# Minibinder design against a clostridial MmcQ/YjbR family DNA-binding protein

Target sequence: MNRQNVIEYIKGEFGVSEEHLWMSYPDYIVFRNGRNKKWFAVVMDVEKQKLGLNGTDRVDVINLKCDPMFIGSLRLNNGYLPAYHMSKDKWISVLLDGTVPENEIKDLIHFSYELIDKKR

Starting binder: MSELERMYLRVIEYLPPADRAAARAHMRRVLAGEVQEDENAPEVDENDPDMTPGQRAGWRAAVPGEPPEYYYDQ

Modelled complex:
Amino acid sequence: MNRQNVIEYIKGEFGVSEEHLWMSYPDYIVFRNGRNKKWFAVVMDVEKQKLGLNGTDRVDVINLKCDPMFIGSLRLNNGYLPAYHMSKDKWISVLLDGTVPENEIKDLIHFSYELIDKKR
Amino acid sequence: MSELERMYLRVIEYLPPADRAAARAHMRRVLAGEVQEDENAPEVDENDPDMTPGQRAGWRAAVPGEPPEYYYDQ
Repeated sequence: MNRQNVIEYIKGEFGVSEEHLWMSYPDYIVFRNGRNKKWFAVVMDVEKQKLGLNGTDRVDVINLKCDPMFIGSLRLNNGYLPAYHMSKDKWISVLLDGTVPENEIKDLIHFSYELIDKKR
Repeated sequence: MSELERMYLRVIEYLPPADRAAARAHMRRVLAGEVQEDENAPEVDENDPDMTPGQRAGWRAAVPGEPPEYYYDQ
């Protein structure tokens, strides 16, 4: 599942619009729950070296909220990384380069959405 | 079954097998309201070496729920 597929999926699935909140990072996208305005997904393009990966090219990631009890276990799997820019205790980064299966990414997006929705 | 419970059960299957039993026990505690989340904990990584102080401040202001102006982190 790539960046564009993820953006289209989130927009169609949750009925939300992408937001561009930073001038210095025009390609960074935030998605909010429309009811409580809390963030549940952040899409970024990041240099691989900043993620601890080999190479100088950029890769797309999605930051998703996750249960703190699950984050350490998920990061043992290929394609899961410590959250870039966000709290590593509450967020996880997922590679959007095909490493993580599409249905797994979709389930994690829904998990993030449901976690923030319960916190009305 | 709630959507939150459904998503917990799906995501647990992505954990290493050895962790799944503990994860299910944790899920039950969360759904029973027995787990308190620290709502005051920061959403932004306060020690991120790839952010300037201005960028970090912009991320902090943006996360609490109200969107800032698009040109926040100058």

All structures and binding effects described here were computed, not measured.

## Helix 1 and the C-terminal loop

The first variant changed the binder at Q55L, P68M and Y70W. Q55, in helix 3, had hydrogen-bonded to target Y25. In the C-terminal loop, P68 had rested on target L21, and Y70 had grazed target H20, W22 and M23. The predicted effect was a wash. L55 lay against target W22, Y25 and Y28, and M68 and W70 also covered more surface. Those gains may have been offset by losses, including the binder E43 salt bridge to target K65. The starting design remained the parent.

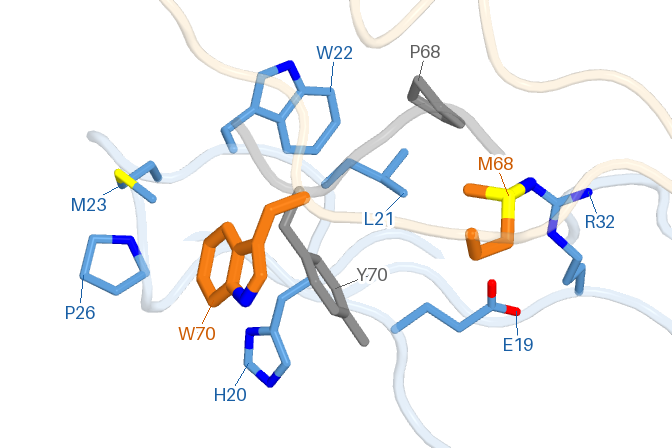
Y70W and P68M near target E19 to M23, P26 and R32, with old side chains gray, new ones orange and target residues blue. Only one of the repeated predictions is pictured each time, with dashes for its possible hydrogen bonds; the text counts only contacts that most of the models share.

Next came M7E, D45E and A62V. M7, in helix 1, had packed against target D107, H110 and F111; loop residue D45 had paired with target H85 and K88; and A62 had touched target W39. Modelled engagement was comparable to the parent's, so the edits were dropped. E45 kept its backbone hydrogen bond and salt bridge, and V62 stayed on W39. E7 sat near the like-charged D107, at no evident net cost.

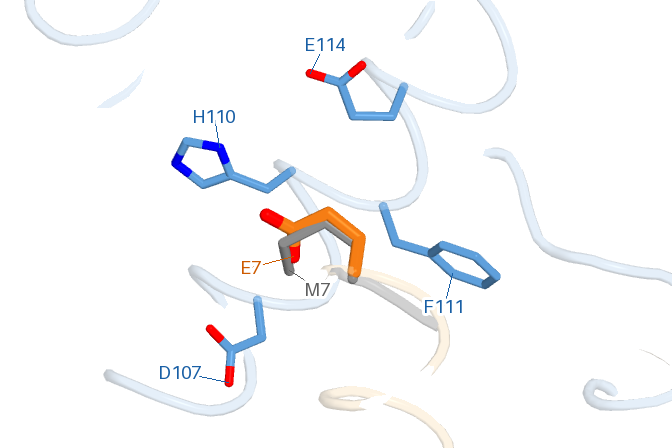
M7E beside target D107, H110, F111 and E114.

E3Q and E69L altered a helix 1 glutamate lying against target E114 and a loop glutamate with no steady partner. The computed verdict was an equivalent binder, and the parent stayed. Q3 kept the contact without the like charge, while L69 only brushed target L21. The repulsion was probably minor, as it often is near a flexible terminus.

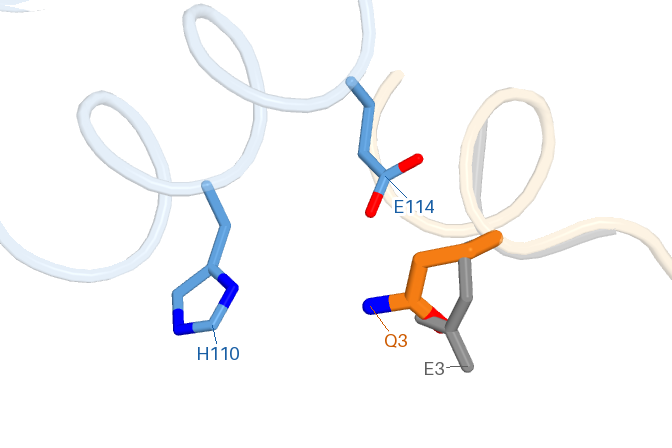
E3Q with target H110 and E114.

M7A and P68G trimmed the methionine on target D107, H110 and F111 and the proline on target L21. This was a predicted improvement and became the parent. A7 sat against target F111 and E114, and binder V11 now reached target L74. G68 made almost no contact, but binder Y71 gained a backbone hydrogen bond to L21. Alanine may have let the helix settle, or glycine may have freed the loop; neither was tested alone.

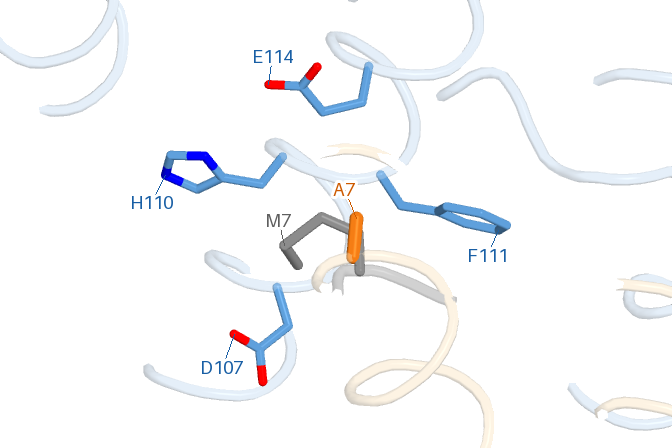
M7A against target D107, H110, F111 and E114.

## The acidic loop and its flanking segments

V11K, E37Q and D48Y were made together. V11, in helix 1, had nestled among target F70, L74, L108 and F111. In the acidic loop, E37 had formed salt bridges with target K118 and K119, and D48 had hydrogen-bonded to target H85. Predicted engagement fell far below the parent's, and the variant was discarded. It had no reliable bound arrangement to inspect. Burying lysine in a hydrophobic patch is a plausible cause, though the other edits also removed useful polar groups.

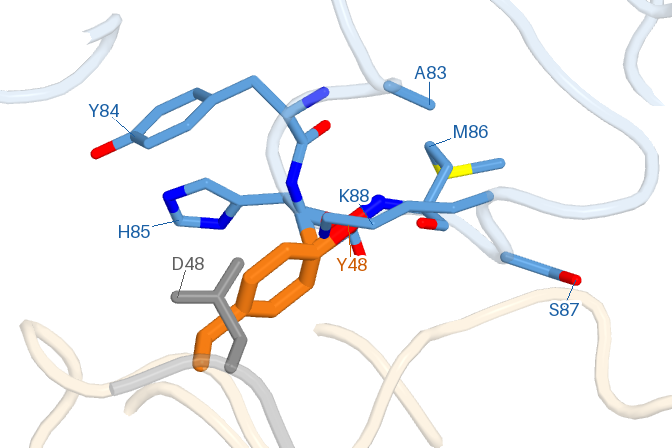
D48Y and the target stretch from A83 to K88.

Another variant combined E43L, P67Y and Q74T. E43 had bonded to target K65, S87, K90 and W91, whereas P67 and Q74 had only skimmed the target in this parent. The computed verdict was an equivalent binder, not carried forward. L43 kept the backbone bond to S87 and packed against target W39, M86 and W91, so hydrophobic contact may have compensated for the salt bridges. Y67 and T74 stayed peripheral.

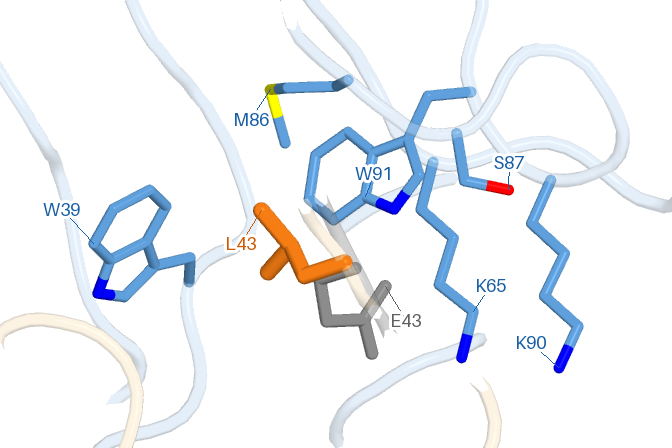
E43L among target W39, K65, M86, S87, K90 and W91.

E13S, P64R and Y70Q followed. E13 in helix 1 and P64 in helix 3 had no steady partners, while Y70 now lay on target H20, L21 and M23. The result was a large predicted improvement and a new parent. S13 and R64 made no steady contact either, and Q70 made less than the tyrosine had. Elsewhere, binder P67 settled against target R32 and K37, and binder D45 against target H85. These contacts hardly explain so large a gain; an effect on the binder's own conformation is possible.

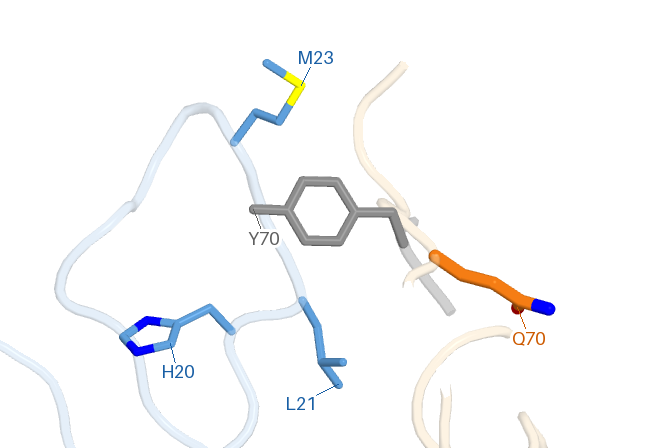
Y70Q near target H20, L21 and M23.

Y8L and E37R replaced a helix 1 tyrosine that hydrogen-bonded to target D67 and packed on target F70, F111 and L115, and the glutamate paired with target K119. Modelled engagement was sharply reduced, and the parent stood. L8 retained only F70 and F111, R37 lost the salt bridge, and binder L4 slipped off L115. Both the missing hydroxyl and the charge reversal near target lysines could have contributed.

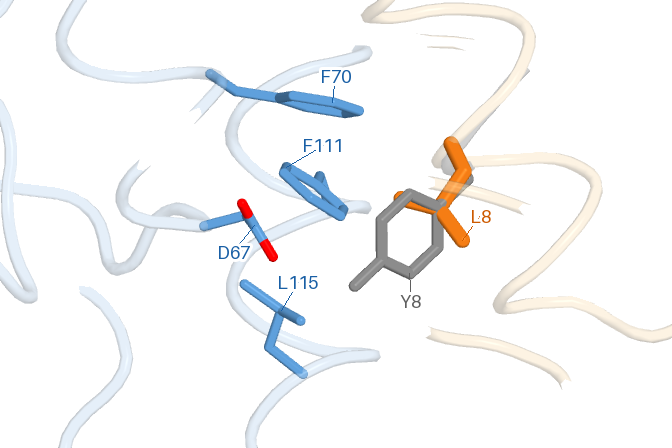
Y8L with target D67, F70, F111 and L115.

## The helical face and the tail

In the A7V and D19F variant, the old alanine had touched target F111 and E114, and the helix 2 aspartate had hydrogen-bonded to target S73. The computed verdict was an impaired binder, which was set aside. V7 shifted toward target H110, and F19 traded the hydrogen bond for packing on S73 and target L76. Valine favors helices less than alanine does, but the lost bond is an equally plausible cause.

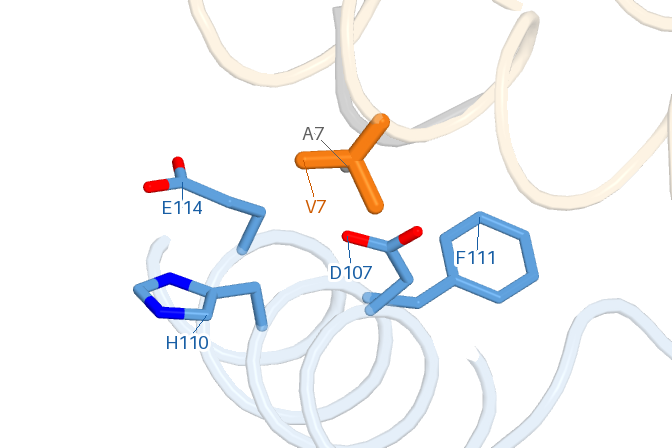
A7V beside target D107, H110, F111 and E114.

A22F, Y71F and D73Q spanned helix 2 and the tail. A22 had grazed target M69, Y71 had packed on target W22 and M23, and D73 had hydrogen-bonded to target M23 and S24. This was a predicted impairment, and the parent was kept. F22 gained contact with M69 and F71 lay on target L21 and W22, but Q73 lost the aspartate's hydrogen bonds, which may have loosened the tail.

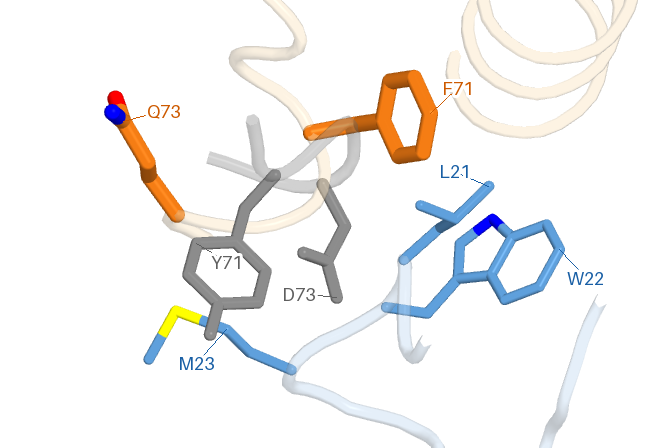
D73Q and Y71F near target L21, W22 and M23, with the old binder laid onto the new pose.

P67D and Q70Y changed the proline resting on target R32 and K37 and restored tyrosine where glutamine had brushed target H20 and L21. Modelled engagement was reduced, so neither was retained. Y70 packed on target M23, but D67 found no steady partner despite the basic residues nearby. Binder G65 also lost its backbone bond to R32, suggesting that the proline had helped position this loop.

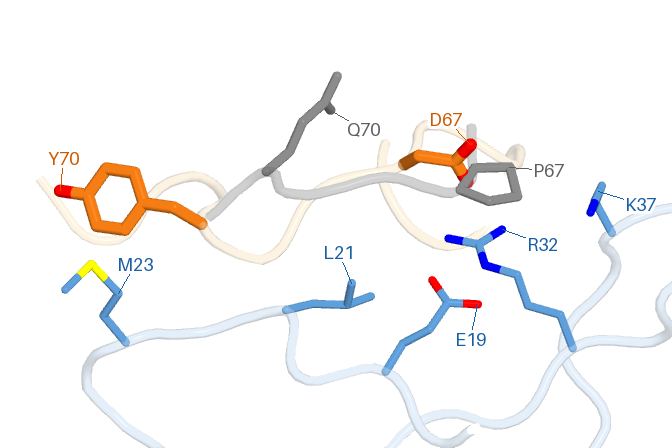
P67D and Q70Y with target E19, L21, M23, R32 and K37.

A41Y and D48T both fell in the acidic loop, where the A41 backbone had bonded to target K90 and D48 to target H85. The computed verdict was a severely impaired binder, leaving the parent in place. Y41 lay against target K38 instead, T48 touched H85 without hydrogen-bonding, and binder E43 lost its salt bridge to K90. The loop had apparently lost polar anchoring that the added ring could not replace.

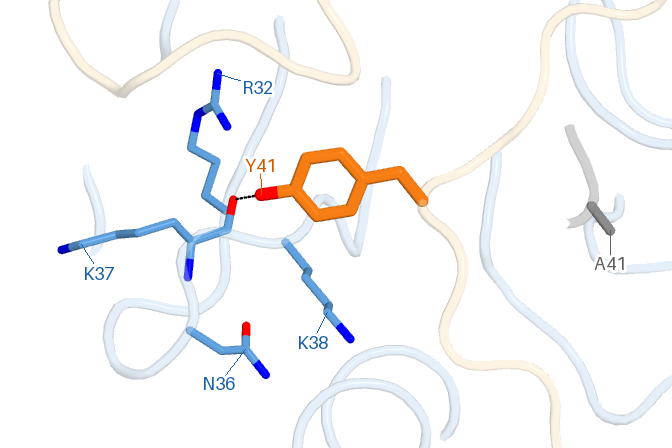
A41Y near target R32, N36, K37 and K38, with the old binder laid onto the new pose.

V11I, P67D and D73P altered the valine in the target's F70 and F111 patch, the proline on target R32 and K37, and the aspartate bonded to target M23 and S24. A large impairment was predicted, and the variant was dropped. I11 kept the valine's contacts and added target D107. D67 again had no partner, and P73 packed on target W22 and Y25 without hydrogen bonds. The tail seems the likelier cause, although crowding by isoleucine cannot be excluded.

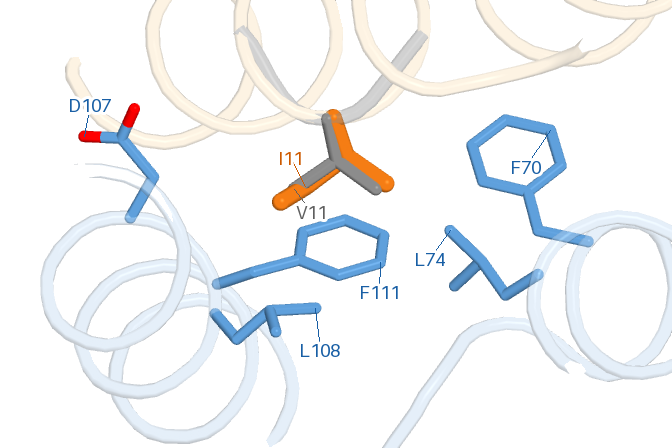
V11I among target F70, L74, D107, L108 and F111.

V63F, Y71V and Y72D came next. V63 had touched target W39, Y71 had covered target W22 and M23, and Y72 had both packed on and backbone-bonded to target L21. Predicted engagement was lower than the parent's, which was retained. F63 found no new partner. V71 took over the backbone bond, but D72 disengaged and binder D73 lost its bonds to the target backbone. The aromatic pair had probably helped seat the tail.

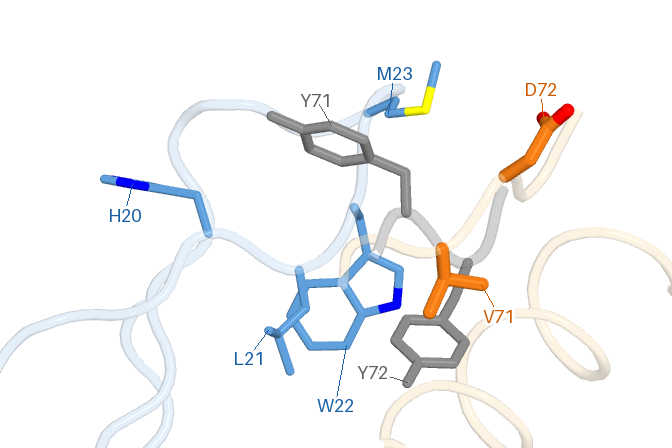
Y71V and Y72D along target H20, L21, W22 and M23.

## Helix 3 and the surrounding loops

E43W, V44T and W59Y were combined. E43 had formed salt bridges with target K65 and K90, and V44 had made only glancing contact. W59, in helix 3, had sat among target W22, Y28, W39, M44, H85 and M86. The computed verdict was a much poorer binder, which was discarded. Y59 hydrogen-bonded to H85 but no longer reached Y28 or M44. W43 exchanged salt bridges for packing, and T44 remained marginal. Since the E43L variant had tolerated losing that charge, an underfilled pocket at 59 or excess bulk at 43 seems more likely.

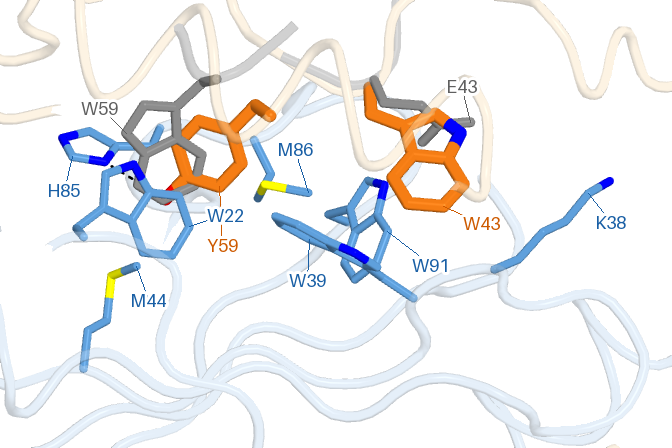
W59Y and E43W with target W22, K38, W39, M44, H85, M86 and W91.

P42S and G68A changed loop residues that had only brushed the target, P42 at S87 and K90 and G68 at E19. The prediction was an impairment, and the parent stayed. S42 remained peripheral and A68 had no steady contact, yet binder Q55 and G65 lost their hydrogen bonds to target Y25 and R32. Proline restricts a backbone and glycine permits unusual turns, so altered loop shape may have been responsible.

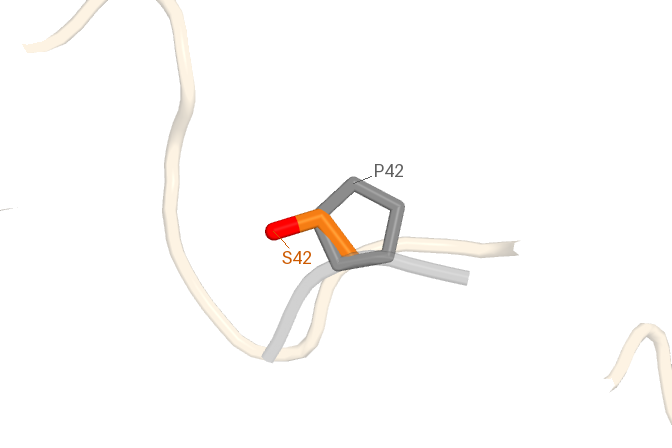
P42S, with no target residue close enough to be drawn.

E37Q and Y71R replaced the glutamate paired with target K119 and the tyrosine on target W22 and M23. Modelled engagement dropped steeply, and the edits were not kept. Q37 had no steady partner, and R71 only grazed M23. Losing a salt bridge and aromatic packing at separate sites could account for the drop, though their shares are unknown.

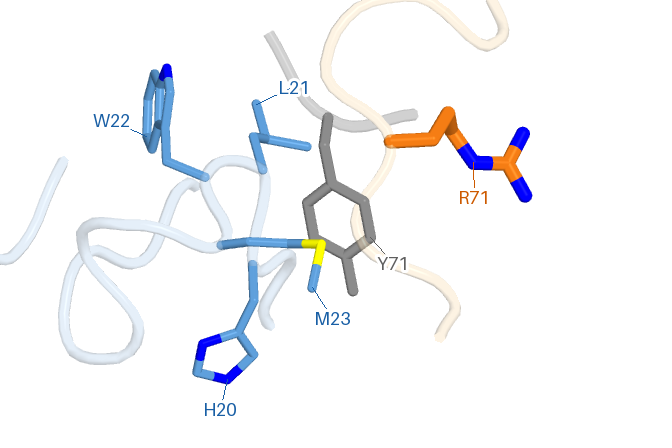
Y71R near target H20, L21, W22 and M23.

L4F, M51F and G68E changed the leucine on target E114, L115 and K118, the methionine on target H85, and the glycine beside target E19. The computed verdict was a strongly impaired binder, and the parent was kept. F4 lost K118, F51 gained no partner, and E68 made no steady contact. As in the G68A variant, the binder G65 bond to target R32 disappeared, consistent with a loop that prefers glycine, although either phenylalanine may also have fitted poorly.

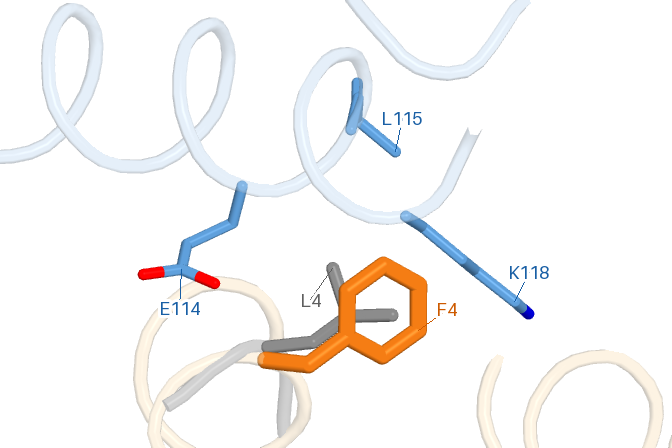
L4F against target E114, L115 and K118.

## What the target wants from a binder

The best design carried M7A and P68G, followed by E13S, P64R and Y70Q. It was predicted to bind far better than the start, with a confidently modelled interface.

Final binder: MSELERAYLRVISYLPPADRAAARAHMRRVLAGEVQEDENAPEVDENDPDMTPGQRAGWRAAVRGEPGEQYYDQ

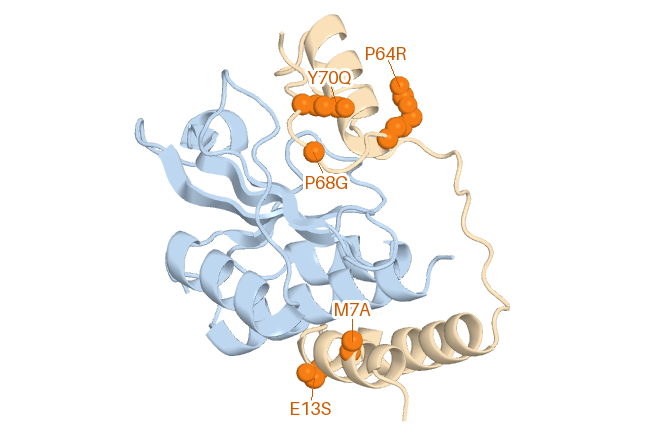
The final complex, with the target pale blue, the binder pale orange and the side chains that differ from the start as orange spheres.

The predictions favor a hydrophobic helix face, binder L4, Y8, V11 and L15, over the target's F70, L74, L108, F111 and L115. Small alanine suits binder position 7, and hydrogen bonds from binder Y8 and D19 to target D67 and S73 line the edge. At the second major site, they favor the full indole of binder W59 in the pocket around target W22, W39 and M86.

Between these sites, the predictions favor acidic binder residues: E37 toward target K119, D45 toward target K88 and D48 on target H85. Position 43 appeared to accept glutamate or leucine. In the tail they favor P67, G68 and Q70, then aromatic Y71 and Y72 along target L21 to M23, with D73 hydrogen-bonding to target M23 and S24.

Every edit was tested in combination, so these preferences are inferences. The predictions argue against placing charge at binder position 11, shrinking Y8 or W59, removing the carboxylates at 37, 48 or 73, and adding bulk merely to gain contact. Both predicted gains came from variants that reduced a contacting side chain and changed a proline, so backbone shape deserves as much attention as surface coverage.